Design review: a minibinder for a cyanobacterial FAD dependent oxidoreductase

The starting design was a 68-residue minibinder with three helices, and the modelling found no reliable position for it on its target, an FAD dependent oxidoreductase from Cyanophyceae. All structures and changes in binding described here were computed, not measured.

Target sequence: MVSYDWLVIGGGITGSTVAYELQAQGATVLLLESSPDLDNATCYSYGGLPFWAGSSPETRELCAEGLKLHRNLSNLLDQETEFREINLLLTVRENESVAETVKQYQDCEIPPQVLSVEESCELEPLLNPSAIAGSICFPHGHINPKKTNAAYLKAFTRLGGKVIYEAVQSLQFDNNKVIGVNTNYKTYYADNTVICAGGFTRELLTSIGVHIPLYFTHAELLETDPLELELKTLIMPANDQRLGLETTATAPDKEALWEKSGQELAAPVLDPGAIQFRDGHLCIGQISRTLSDPDATVDAAASEAWLREEIGTLLPALKDVPANWHRCLIAFSPHQQSIVSKLENYEGLSVFSGFTSPLLFAPVLARRFAKEI

Starting design: MRKKLTPEEREALKRRFKELSRRYIRLTNAAKDNGEDTLAEIIETHGQQDEVAEALDGPSGRINAFFR

A model of the two together, with the target as the first chain:
């Protein structure tokens, strides 16, 4: 009977980083991922590394460690992550106050730089000057998330780690100890199991009677093939609506609704933004929805039309580019809690999910997780 | 400007936040598992978590950057 030291459930950035760090420490690790194409939240991320954003000693340390690690990550993993530093332009809508907006960013480790409309358009010529009142500029890290995730998985397998593409259906127990996982094909056994299933983490935990404040959004975006146009910056709104949506959807009186099928916990929002990757393809987003079913369907044609209208106002050159619609689940936790711990209800079970900025923080937090075992 | 915390004050708030988070989970579980009417207590705990989180990490605006 083959028994592993660790099972890692999920092959996005959280799972791949944890699996790699555990294997590098000498553990025998099996990673289980449901999507052989890795069609997950990592795949559809903008790729941003907000190292400027630390507002407390803890987050400033994580940002600094994350940036340092990412600068050397391609060498460490012997695979390209396409790390670069770029400008982030947080756009202030034409009808919003720049002075009020910038107050949100005053405690960041790197102070915000306010740009006029003219300065914004000089830095990013594709911006519609009539759509903005100005912008807030930060130095920003950027990677290719798909390549970075693949780099971790490749390094993991080079160290003797195993990856299988099977969906975990349930956990295997011996009394109060998790001793393995069940797929549609077989049971896999290990001394320890860590759940890194992104937006599916809540469903798996609920199935075993574990109720923690972990939730998910349906994120929708457009992805292009490489294009000849040049977008020079990462564009995101300075007053994003997703935090408000997440706060509304997780108000204490909403908790019961998350357990019911077919619920919409808050009205959907659209935060217009875009990034062009080194090969020239773009990611254009983002709609956020709080739907109680992880597999809820949405009207993709209506969503695409909505995205194209909003991005076309801000970045007119992007309105009609050929693109494909995509959807993924993004895990989040209220009060910006990260969930990186052993679960006290069960022996041999941990969660590594729900923390913000996972591209920046997962590499650091995964190292810390592996050291503490 | 946000009040600067001593290291001792900061550690006390971090412990309080962990205690409040455990309390939130217990109350939520009691509501889900036993049908207990804990909504008022959940609302109170959530408000206390908000106050501690703001003292530790400041206003929610910088958190927006971490969601990217």

Each variant made one swap in the template, meaning the best binder design up to that point.

1. D50->E — predicted call: no difference. With the longer acid in helix 2, the binder took up a defined pose in which E50 lay against target H335. That contact brought no evident advantage, and the starting design remained the template.

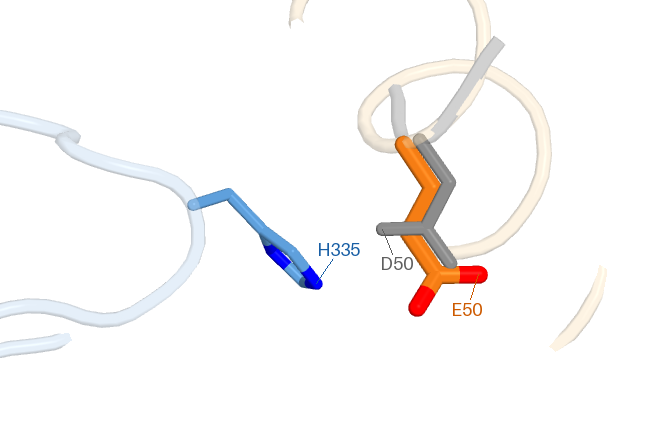
D50->E beside target H335, with the old side chain in gray, the new one in orange and target residues in blue. Only one of the repeated predictions is pictured each time, with dashes for its possible hydrogen bonds; the text counts only contacts that most of the models share.

2. Flagging P59->A — predicted to be looser than the template. Neither design could be placed reliably, so contacts could not explain the drop. Proline restricts the backbone and may have helped shape helix 3, where it was retained.

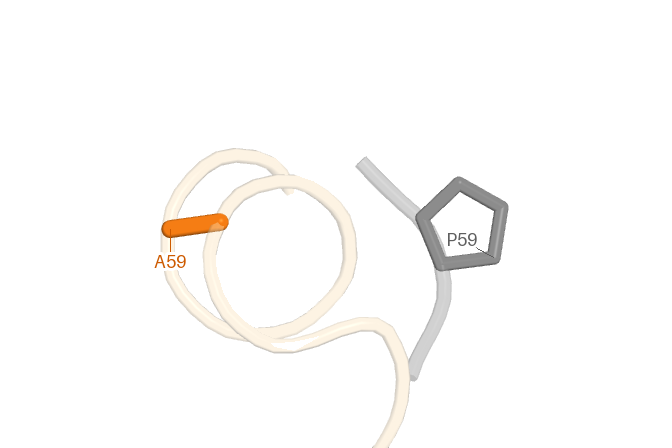
P59->A, with the old binder laid onto the new pose and no target residue near enough to draw.

3. The I63->W mutant was expected to bind much as the template did. It had a defined pose, with the new helix 3 tryptophan resting on target W52 and Y105. Aromatic neighbours are reasonable partners for tryptophan, but the extra bulk earned nothing overall, and I63 stayed.

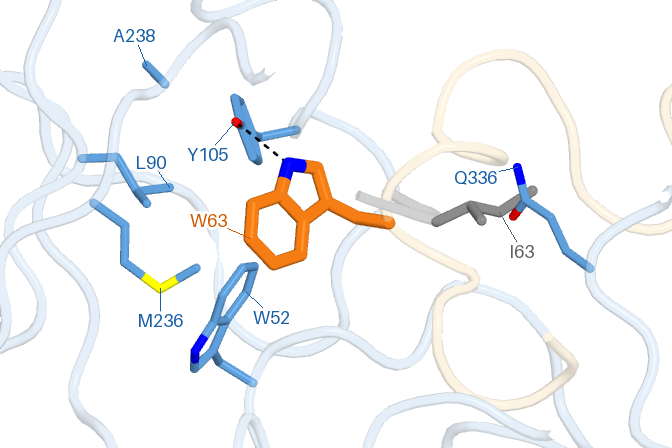
I63->W among target W52, L90, Y105, M236, A238 and Q336.

4. F67->H — computed call: about the same. Sitting in the binder's C-terminal loop, histidine hydrogen-bonded to target D240 and R242 and leaned on the latter. A polar ring suited these charged neighbours, yet the variant did no better than a template with no settled pose. F67 was kept.

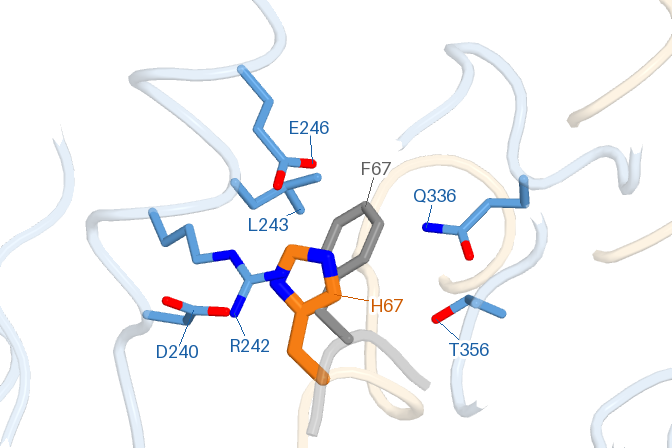
F67->H with target D240, R242, L243, E246, Q336 and T356.

5. Flagging F17->V — probably looser than the template, by prediction. The swap put a small, beta-branched residue in helix 1, and with no dependable pose before or after, the contacts offered no explanation. Valine's poor fit to helices or the loss of hydrophobic surface may have been responsible. F17 stayed.

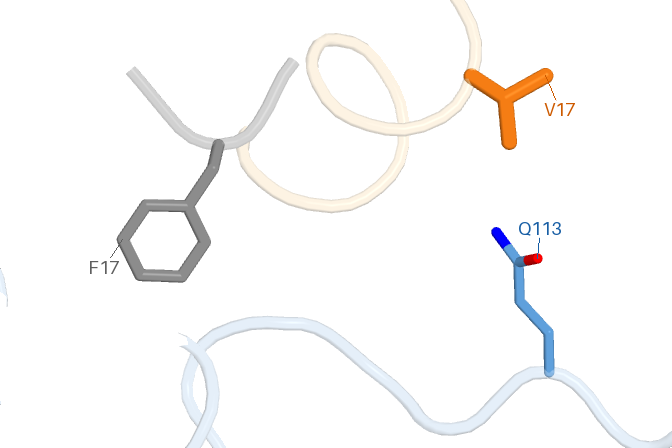
F17->V near target Q113, with the old binder laid onto the new pose.

6. The D33->N mutant was predicted to bind far more avidly than the template. The previously unplaced binder now had a pose in which N33, in helix 1, hydrogen-bonded to target H211 and the backbone of target G209. Asparagine is about the size of aspartate but is neutral and can donate hydrogen bonds, which plausibly suited this target loop better. This variant became the template.

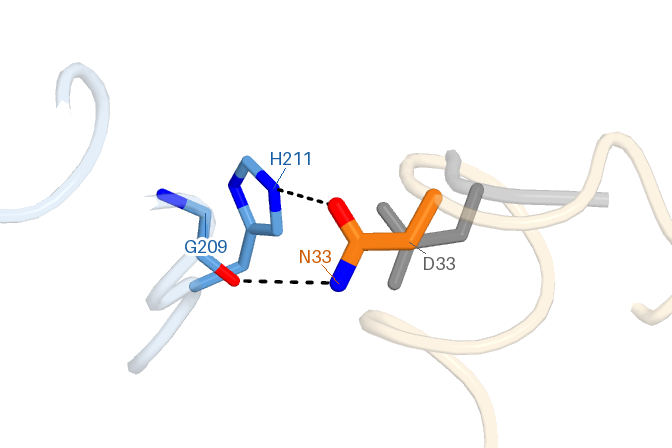
D33->N beside target G209 and H211.

7. F66->R — predicted call: better. The helix 3 phenylalanine had only grazed target W52, Y105 and T356. Arginine formed a salt bridge with target D240, packed against D240 and L243, and hydrogen-bonded to Y105 and the backbones of P237 and A238, while its own backbone bonded to target R242. Nearby, binder S60 gained contact with target D107, and binder I63 with target A53. The long, flexible side chain seemed to let the helix seat more closely, and the swap was carried forward.

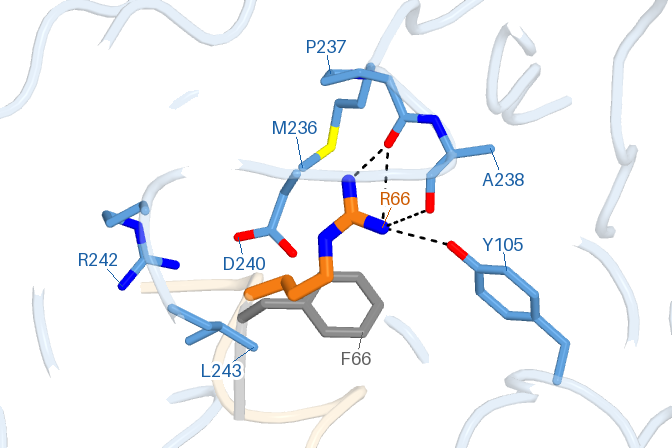
F66->R with target Y105, M236, P237, A238, D240, R242 and L243.

8. Flagging F67->E — modelled as looser than the template. In the template's pose, this loop phenylalanine nestled among target P50, W52, L88, H140 and M236, with a backbone hydrogen bond to S357. Glutamate instead touched target G48 and S357 and bonded to the G48 backbone. Binder S60 and N64 lost hydrogen bonds to target D107 and S357 respectively, although binder R2 gained one to target S55. A charge was probably a poor match for the largely hydrophobic pocket. Histidine's earlier tolerance may have reflected a template that had no settled pose to lose. F67 was retained.

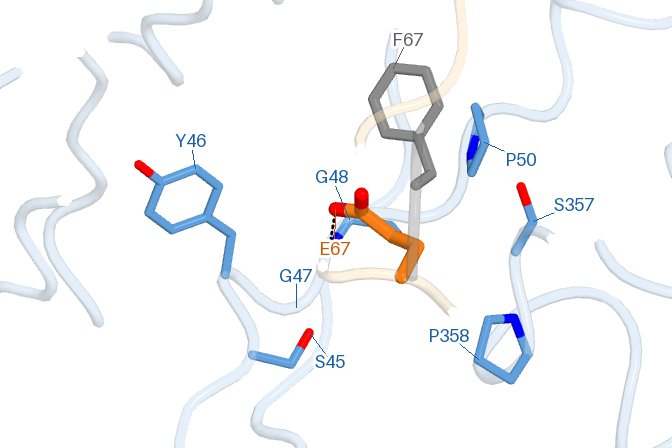
F67->E with target S45, Y46, G47, G48, P50, S357 and P358.

9. The R2->H mutant was expected to bind about as well as the template. Arginine in the binder's N-terminal loop had formed a salt bridge with target D107, whereas histidine found no lasting partner. The bridge apparently contributed little, as is common near a mobile chain end. The template was unchanged.

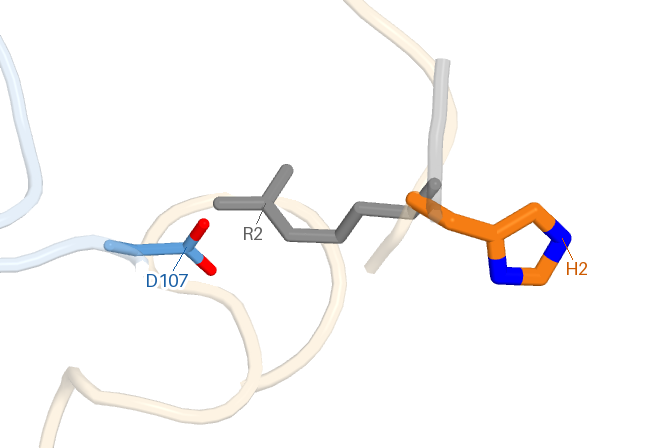
R2->H and target D107.

10. I42->M — computed call: better. Isoleucine in helix 2 had rested on target P252, while methionine lay against target E255. Binder Y24 picked up contact with P252, and binder K32 gained a hydrogen bond to the E255 backbone while ceasing to pack against target E259. The unbranched side chain may have let helices 1 and 2 settle more comfortably on this patch. M42 joined the template.

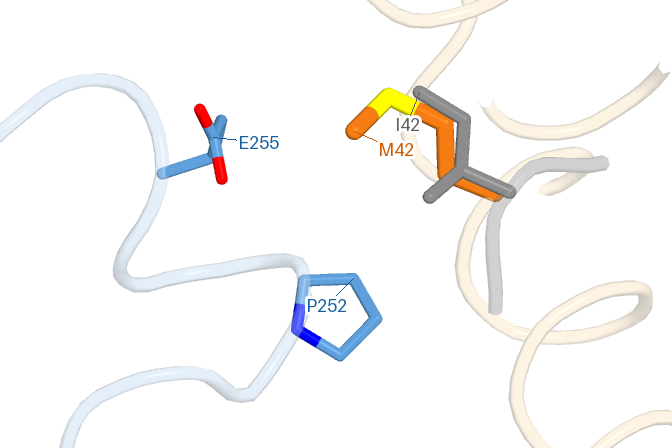
I42->M beside target P252 and E255.

11. Flagging R66->M — predicted to be indistinguishable from the template. Methionine gave up arginine's salt bridge and side-chain hydrogen bonds, but still touched target Y105 and D240 and kept the backbone bond to target R242. Elsewhere, binder N33 stopped packing against target G209. This suggested that arginine's advantage over phenylalanine owed more to a long, flexible shape than to charge. R66 stayed.

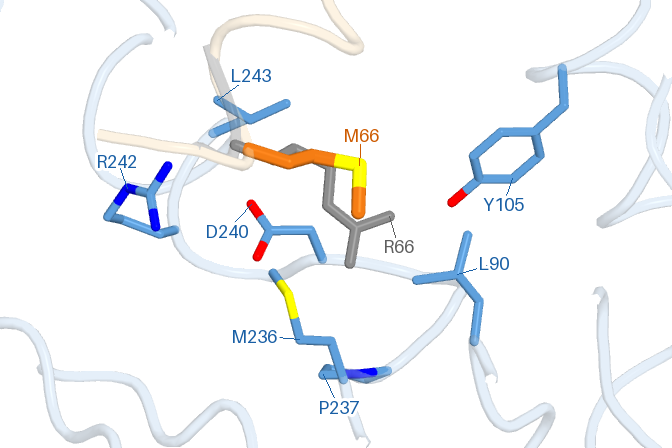
R66->M with target L90, Y105, M236, P237, D240, R242 and L243.

12. The K32->L mutant was computed to bind much like the template. The helix 1 lysine had formed salt bridges with target E255 and E259, but also sat near the like-charged target R202. Leucine kept the contact with target H211 and lay against A256 and E259, while binder Y24 gained contacts with target E255, and binder M42 with target P252. New contacts and relief from repulsion may have offset the lost bridges. K32 was kept.

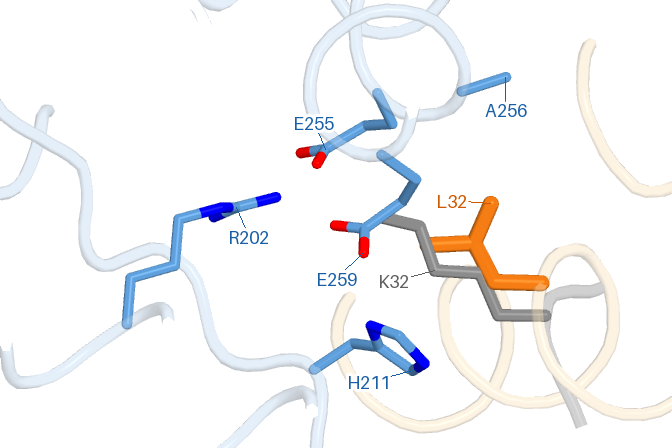
K32->L with target R202, H211, E255, A256 and E259.

13. R62->Q — predicted call: no difference. In helix 3, arginine had touched target L243 and Q336 and hydrogen-bonded to target T247. Glutamine kept only the Q336 contact, so the others appeared dispensable. The template retained R62.

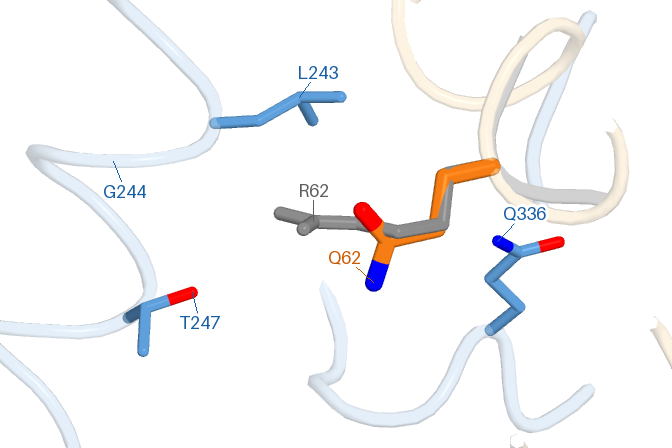
R62->Q with target L243, G244, T247 and Q336.

The best design overall was variant 10, carrying D33->N/I42->M/F66->R. It was predicted to bind far better than the starting design, and its interface was modelled with confidence.

Final design: MRKKLTPEEREALKRRFKELSRRYIRLTNAAKNNGEDTLAEMIETHGQQDEVAEALDGPSGRINARFR

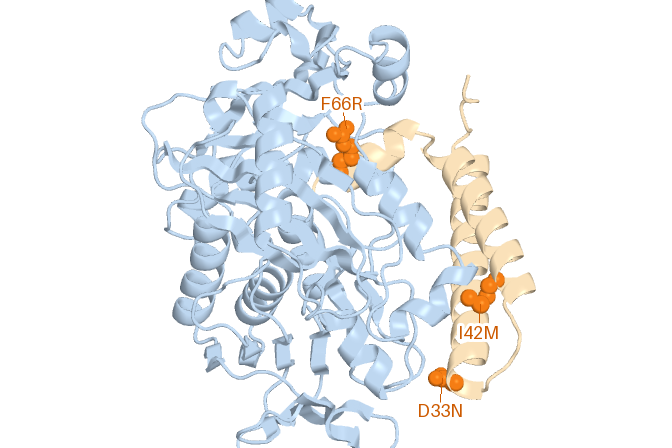
The whole final complex, with the target in pale blue, the binder in pale orange and the side chains of D33->N/I42->M/F66->R as orange spheres.

Against this target, the predictions favored a binder held at two regions. In the first, they preferred a neutral amide to an acid at binder position 33, facing target G209 and H211, which gave the largest gain. They also preferred methionine to isoleucine at binder 42, beside target P252 and E255. In the second, they favored a long, flexible side chain at binder 66, either arginine or methionine, against target Y105 and D240, and phenylalanine at binder 67 in the pocket around target W52, L88 and M236.

The swaps to avoid were glutamate at binder 67 and, at least in the starting design, valine at 17 and alanine at 59. The positive charges at binder 2, 32 and 62 could each be removed with little predicted effect, so close fit and well-matched hydrogen bonding appeared to matter more than any one salt bridge tested.